The target is a YCII-related domain-containing protein from Actinomycetes.

Target sequence: MLLLAAKKPFDSIEVGNLKFVICVIDTESGTGNAEEMAAINEFNDELRSKSQLVMAEGIQSPSKSILIDNRAGMGLFQDGPLHQLVEYVSGFWIVEIQSLQEAREIAAQASLACNRRVELRPLF

Starting nanobody, numbered sequentially along the chain: QVQLQESGGGLVQAGGSLRLSCAVSGITVSTASVYWYRQAPGKQRELVAIILKKGSLVYADSAKGRFTISRDNTKNTVYLQMDNLKPEDTAVYYCNARLGIHVYWGQGTQVTVSS

All structures and effects of sequence changes described here are computed predictions, not measurements.

## Step 1: position 58

Changing the binder's valine 58 to isoleucine, in CDR2, gives a predicted loss in binding. Val58 only grazes the target's Ala38, and with isoleucine the nanobody can no longer be placed confidently. So faint a contact does not explain the cost of one extra methyl group.

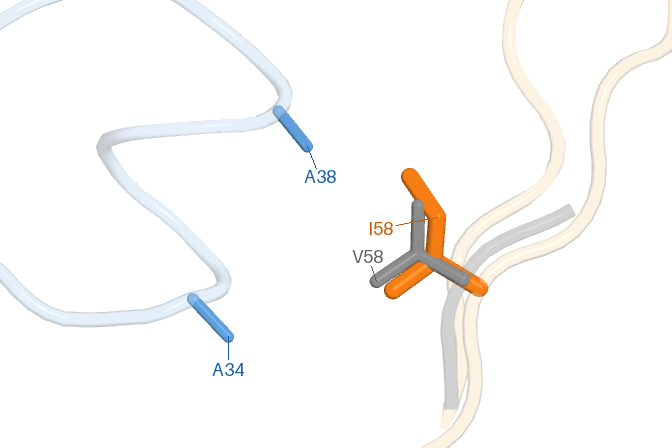
Valine 58 to isoleucine near target Ala34 and Ala38, with the old side chain in gray, the new one in orange and target residues in blue. Dashes in these pictures mark polar contacts in a single prediction; the text follows the consensus of the predictions, so the two can differ.

## Step 2: positions 52, 54, 100 and 103

This step changes leucine 52 to glycine and lysine 54 to threonine in CDR2, and glycine 100 to leucine and valine 103 to isoleucine in CDR3. Computed binding goes down, and no reliable complex emerges. The variant gives up the side chains that rest on target Glu42 (Leu52) and form a salt bridge with target Asp45 (Lys54). Either could matter, as could the added bulk in CDR3 near target Leu112.

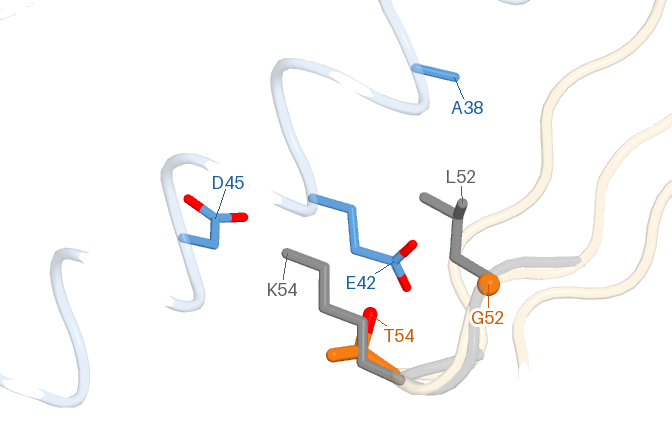
Lysine 54 to threonine and leucine 52 to glycine, overlaid on the earlier pose, with target Ala38, Glu42 and Asp45.

## Step 3: positions 31, 54, 56 and 102

Together, threonine 31 to serine, lysine 54 to arginine, serine 56 to arginine and histidine 102 to threonine make a poorer predicted binder. Of these loop residues, only Lys54 has a steady partner, the target's Asp45. Arginine keeps the positive charge, so the contacts do not reveal why the variant's placement becomes uncertain.

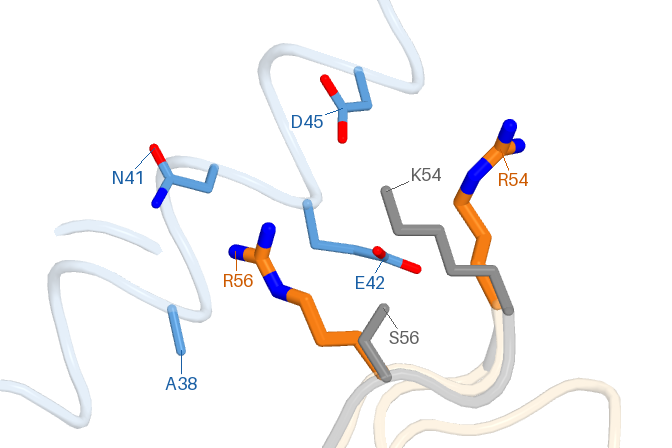
Lysine 54 to arginine and serine 56 to arginine, with target Ala38, Asn41, Glu42 and Asp45.

## Step 4: position 35

Predicted affinity falls on changing tyrosine 35 to histidine in CDR1. The tyrosine lies against the target's Glu35, whereas the histidine variant has no well-defined binding mode. The smaller, more polar ring may cover that residue less effectively.

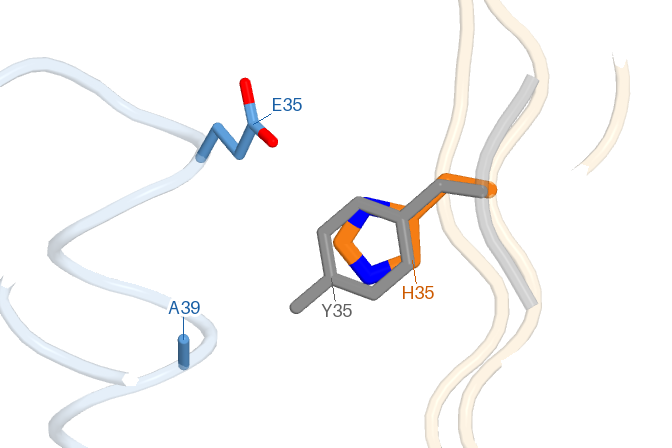
Tyrosine 35 to histidine, with target Glu35 and Ala39.

## Step 5: position 52

Changing leucine 52 to glutamine in CDR2 gives a predicted gain, and this becomes the best design so far. Gln52 keeps leucine's packing against target Glu42 and adds a hydrogen bond to the backbone of target Ala38, although the binder's Lys53 stops packing against Glu42. Glutamine probably suits this spot because its methylene groups can pack while its amide reaches the target helix.

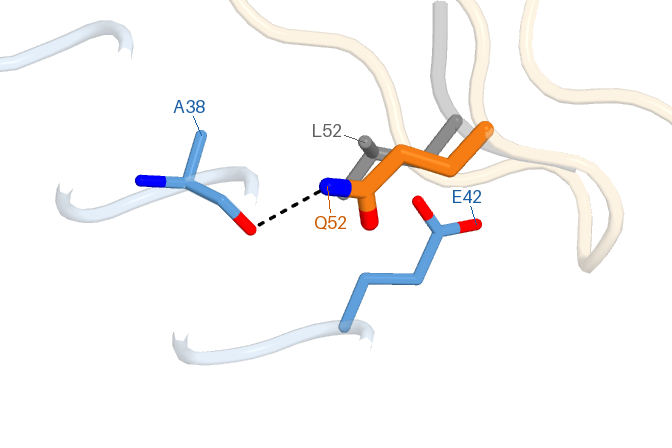
Leucine 52 to glutamine, with target Ala38 and Glu42.

## Step 6: position 52

Changing the new glutamine 52 to arginine causes a large predicted loss. Where glutamine engages target Ala38 and Glu42, arginine yields no dependable arrangement of the two proteins. A positive charge might seem suited to this acidic surface, but the longer side chain may not fit where the amide does.

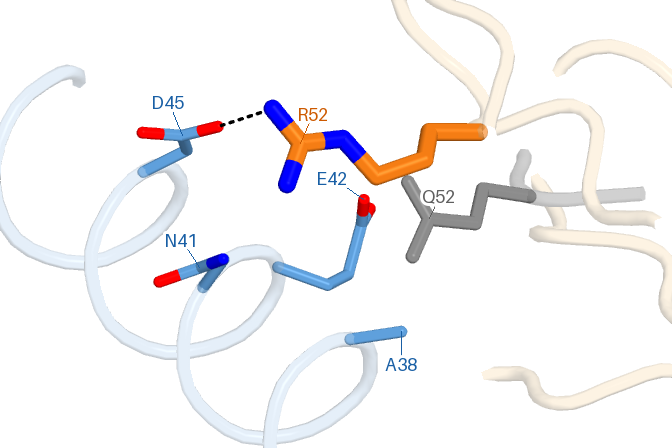
Glutamine 52 to arginine, with target Ala38, Asn41, Glu42 and Asp45.

## Step 7: positions 33, 50, 53 and 98

With serine 33 to threonine, isoleucine 50 to phenylalanine, lysine 53 to asparagine and arginine 98 to glutamine, computed binding goes down sharply. The complex is no longer predicted with confidence. Two salt bridges lose their positive partner: Lys53 with target Glu46, and Arg98 with target Glu35. That is a plausible cause, but it cannot be separated from the added bulk at Ser33, which hydrogen-bonds to target Glu42, or at Ile50, beside target Ala38.

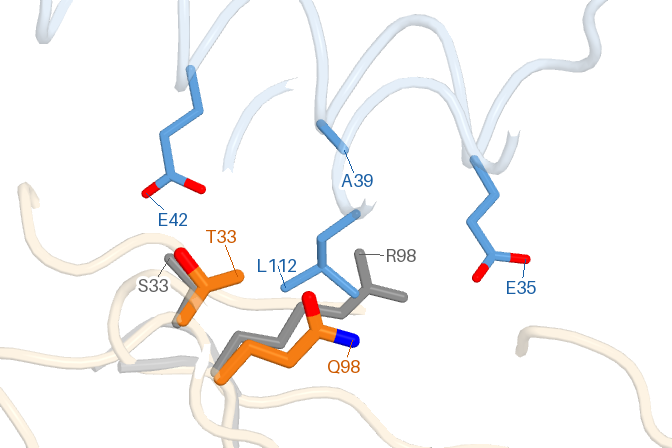
Arginine 98 to glutamine and serine 33 to threonine, overlaid on the earlier pose, with target Glu35, Ala39, Glu42 and Leu112.

## Step 8: position 35

Changing tyrosine 35 to tryptophan makes a poorer predicted binder. Tyrosine's packing against target Glu35 gives way to an uncertain placement of the nanobody. Since both a smaller and a larger ring do worse, this CDR1 site seems to prefer tyrosine's size and shape.

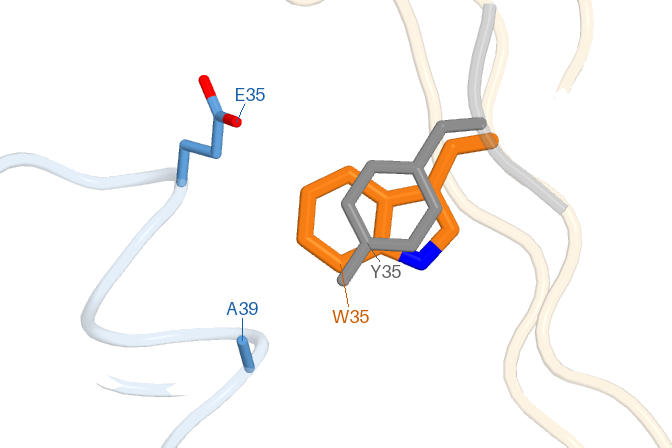
Tyrosine 35 to tryptophan, with target Glu35 and Ala39.

## Step 9: position 33

Predicted affinity falls steeply on changing serine 33 to asparagine in CDR1. Ser33 hydrogen-bonds to the target's Glu42, and the variant finds no convincing fit. Asparagine can also donate hydrogen bonds, so the site probably depends on serine's small size and short reach as well as its polarity.

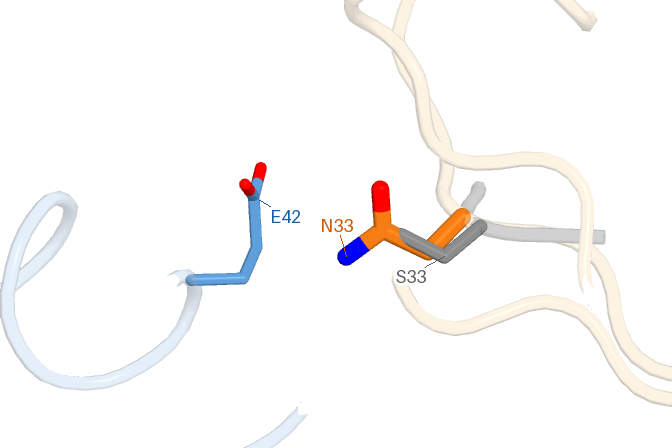
Serine 33 to asparagine, with target Glu42.

## Step 10: position 100

Computed binding goes up with glycine 100 to tyrosine in CDR3, and the replacement is carried forward alongside Gln52. Glycine only brushes the target's Gln109 and Leu112. Tyrosine packs against target Glu105 and Gln109 and hydrogen-bonds to Glu105, so the gain likely comes from covering helical surface that glycine cannot reach.

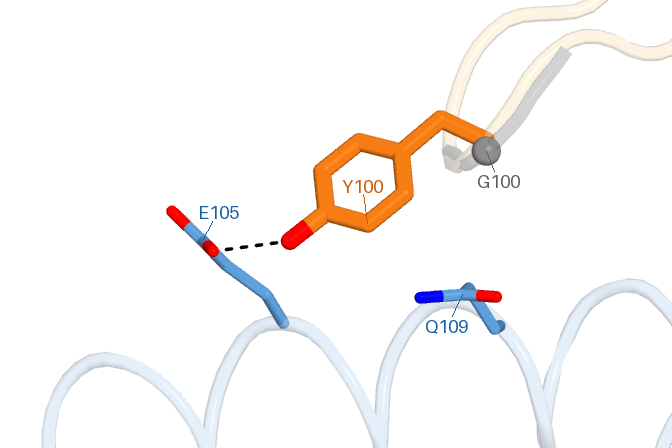
Glycine 100 to tyrosine, with target Glu105 and Gln109.

## Step 11: positions 56, 99, 101 and 102

This step combines serine 56 to asparagine in CDR2 with leucine 99 to alanine, isoleucine 101 to methionine and histidine 102 to tryptophan in CDR3. Predicted affinity rises, and all four enter the best design so far. The contacts do not explain the gain. Met101 lies against target Glu105 and Ala108 just as isoleucine does, Trp102 skims target Leu112 like histidine, and positions 56 and 99 still have no steady partner. Meanwhile, the binder's Val58 loses its packing against target Ala38.

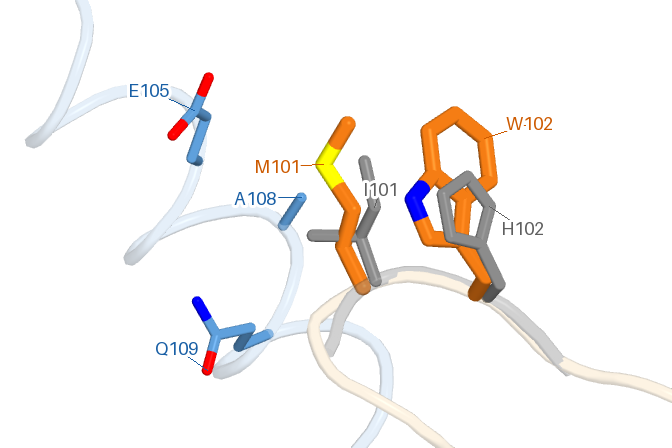
Isoleucine 101 to methionine and histidine 102 to tryptophan, with target Glu105, Ala108 and Gln109.

## Step 12: positions 52, 100, 101 and 102

Changing glutamine 52 to leucine, tyrosine 100 to glycine, methionine 101 to isoleucine and tryptophan 102 to aspartate produces a large predicted loss. The hydrogen bonds to target Ala38 and Glu105 disappear along with the tyrosine's packing, and Asp102 has no steady contact. Ile101 still packs, and the binder's Lys53 again rests on target Glu42. The result is consistent with undoing steps 5 and 10, though aspartate may also be unwelcome near an acidic surface.

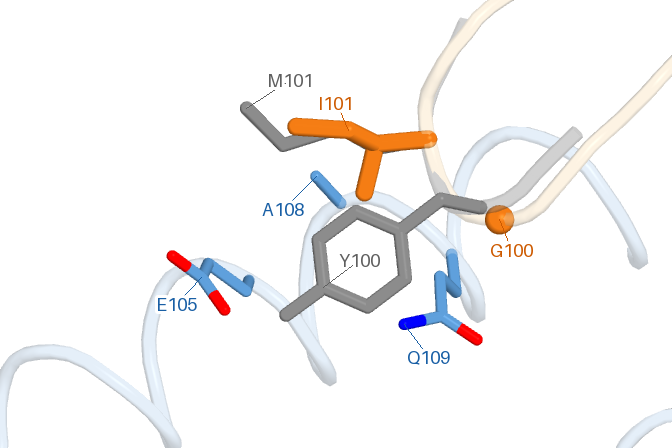
Methionine 101 to isoleucine and tyrosine 100 to glycine, with target Glu105, Ala108 and Gln109.

## Step 13: position 33

Changing serine 33 to phenylalanine makes a much poorer predicted binder, with no trustworthy placement on the target. Phenylalanine cannot supply serine's hydrogen bond to target Glu42, and its ring probably crowds the helix. As with asparagine, the result suggests that there is little room here.

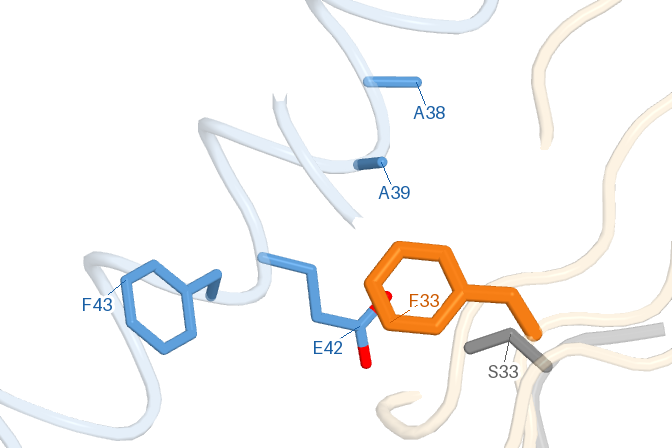
Serine 33 to phenylalanine, with target Ala38, Ala39, Glu42 and Phe43.

## Step 14: positions 31, 52, 100 and 101

With threonine 31 to serine, glutamine 52 to leucine, tyrosine 100 to lysine and methionine 101 to isoleucine, predicted affinity falls sharply. Leu52 lacks the hydrogen bond to the target's Ala38 backbone, and position 31 still makes no steady contact. Despite its charge, Lys100 forms no salt bridge with target Glu105 and only grazes Gln109 and Leu112. Ile101 packs against target Ala108 alone, so both CDR3 positions let go of Glu105, which may contribute to the loss.

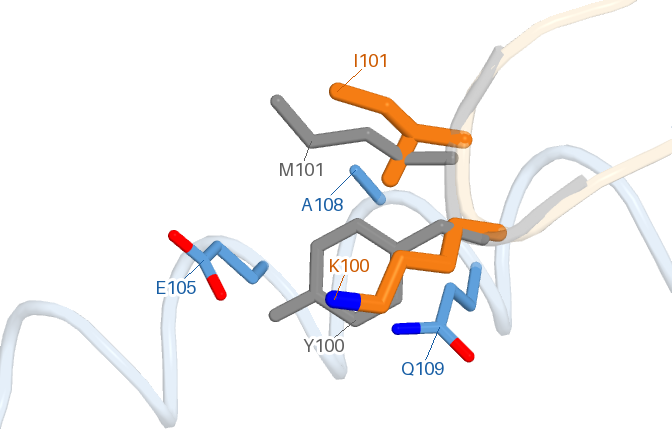
Methionine 101 to isoleucine and tyrosine 100 to lysine, with target Glu105, Ala108 and Gln109.

## Step 15: position 100

On its own, tyrosine 100 to isoleucine brings a large predicted loss. Tyrosine engages target Glu105 and Gln109, whereas the isoleucine variant has no clear docking position. Hydrophobic bulk alone appears insufficient, perhaps because a short, branched side chain cannot lie along the helix as a flat ring can.

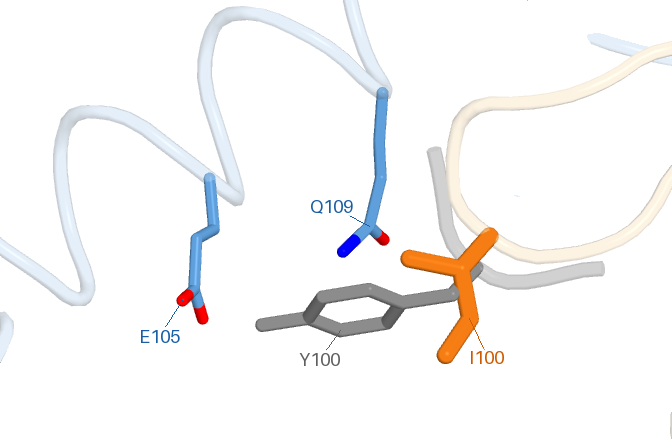
Tyrosine 100 to isoleucine, with target Glu105 and Gln109.

## Step 16: position 52

When glutamine 52 is shortened to asparagine, computed binding goes down steeply. Asn52 still packs against target Glu42 but makes no hydrogen bond to the Ala38 backbone. The two amides differ by a single methylene group, which points to reach as the deciding property.

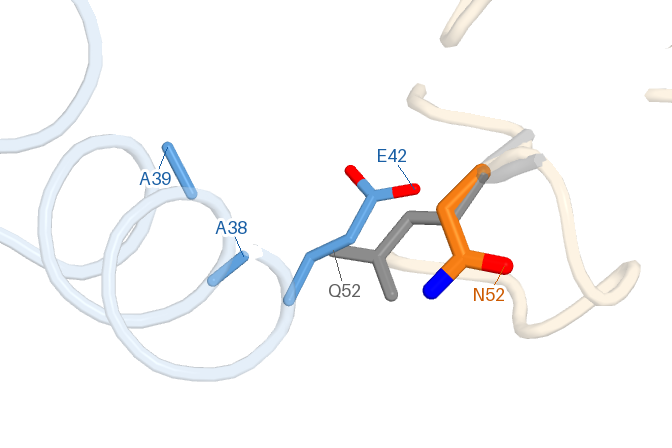
Glutamine 52 to asparagine, with target Ala38, Ala39 and Glu42.

## Step 17: position 52

Changing glutamine 52 to phenylalanine yields a poorer predicted binder. The ring packs broadly across target Ala38, Ala39 and Glu42, but the hydrogen bond to Ala38 is gone. Target Glu42 also loses its hydrogen bonds with the binder's Ser33 and Lys53 backbone. The extra packing apparently does not repay the disruption of this polar network.

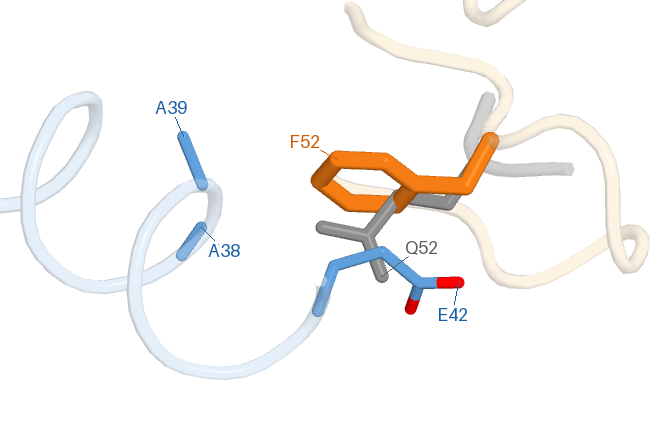
Glutamine 52 to phenylalanine, with target Ala38, Ala39 and Glu42.

## Step 18: position 50

Changing isoleucine 50 to methionine in CDR2 causes a large predicted loss and leaves the binding mode unresolved. Ile50 makes only glancing contact with target Glu35 and Ala38, too little to explain the effect. Its branched shape may instead support neighboring binder residues.

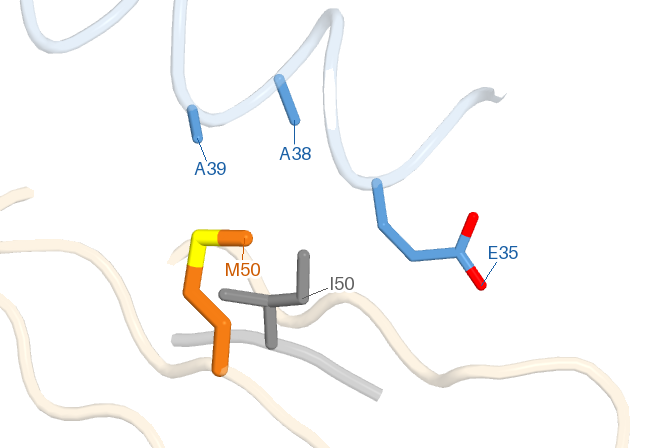
Isoleucine 50 to methionine, with target Glu35, Ala38 and Ala39.

## Step 19: position 100

Changing tyrosine 100 to histidine leaves computed binding essentially unchanged, and tyrosine is retained. His100 packs against target Glu105 but lacks tyrosine's hydrogen bond to it and the packing against Gln109. Given the results with glycine and isoleucine, a flat ring against Glu105 seems to matter more than the hydrogen bond.

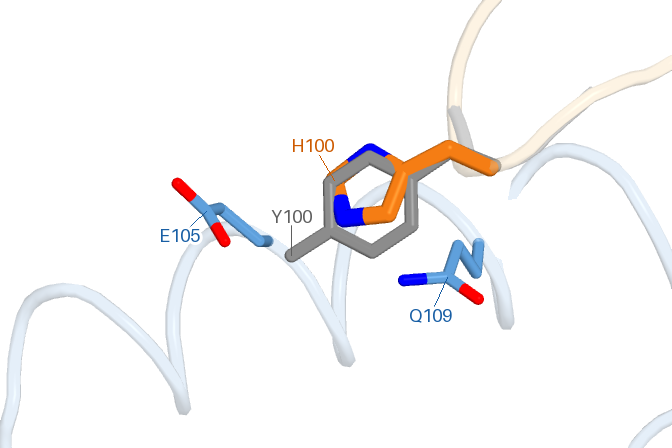
Tyrosine 100 to histidine, with target Glu105 and Gln109.

## The resulting design

The best design overall comes from step 11: QVQLQESGGGLVQAGGSLRLSCAVSGITVSTASVYWYRQAPGKQRELVAIIQKKGNLVYADSAKGRFTISRDNTKNTVYLQMDNLKPEDTAVYYCNARAYMWVYWGQGTQVTVSS

It carries Gln52, Asn56, Ala99, Tyr100, Met101 and Trp102. It is a far better predicted binder than the starting nanobody, and its interface is modelled with moderate confidence.

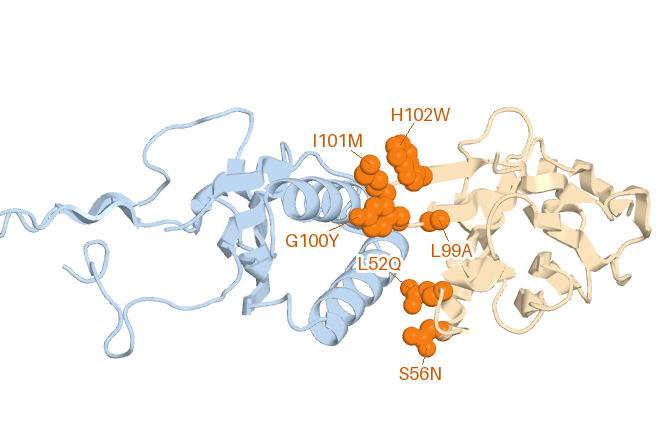
The whole final complex, with the target in pale blue, the binder in pale orange and the side chains that differ from the start as orange spheres.

The predictions favor a binder that meets the target's acidic stretch from Glu35 to Glu46 with precisely sized polar groups. A small serine at 33 and the backbone of Lys53 hydrogen-bond to target Glu42, while glutamine at 52 is long enough to reach the target's Ala38 backbone. The binder's Tyr35 and framework residues Tyr37 and Leu47 surround target Glu35. Lys53 and Arg98 supply positive charges for target Glu46 and Glu35, although neither is tested alone.

Along the target's stretch from Glu105 to Leu112, the predictions favor packing by CDR3: a tyrosine or histidine ring at 100, accompanied by nonpolar side chains at 101 and 103 against target Ala108 and Leu112. They disfavor larger residues at binder position 33, histidine or tryptophan at 35, a shorter, nonpolar or positively charged residue at 52, and glycine or isoleucine at 100. Even conservative replacements of Ile50 and Val58, which hardly meet the target, lower predicted affinity.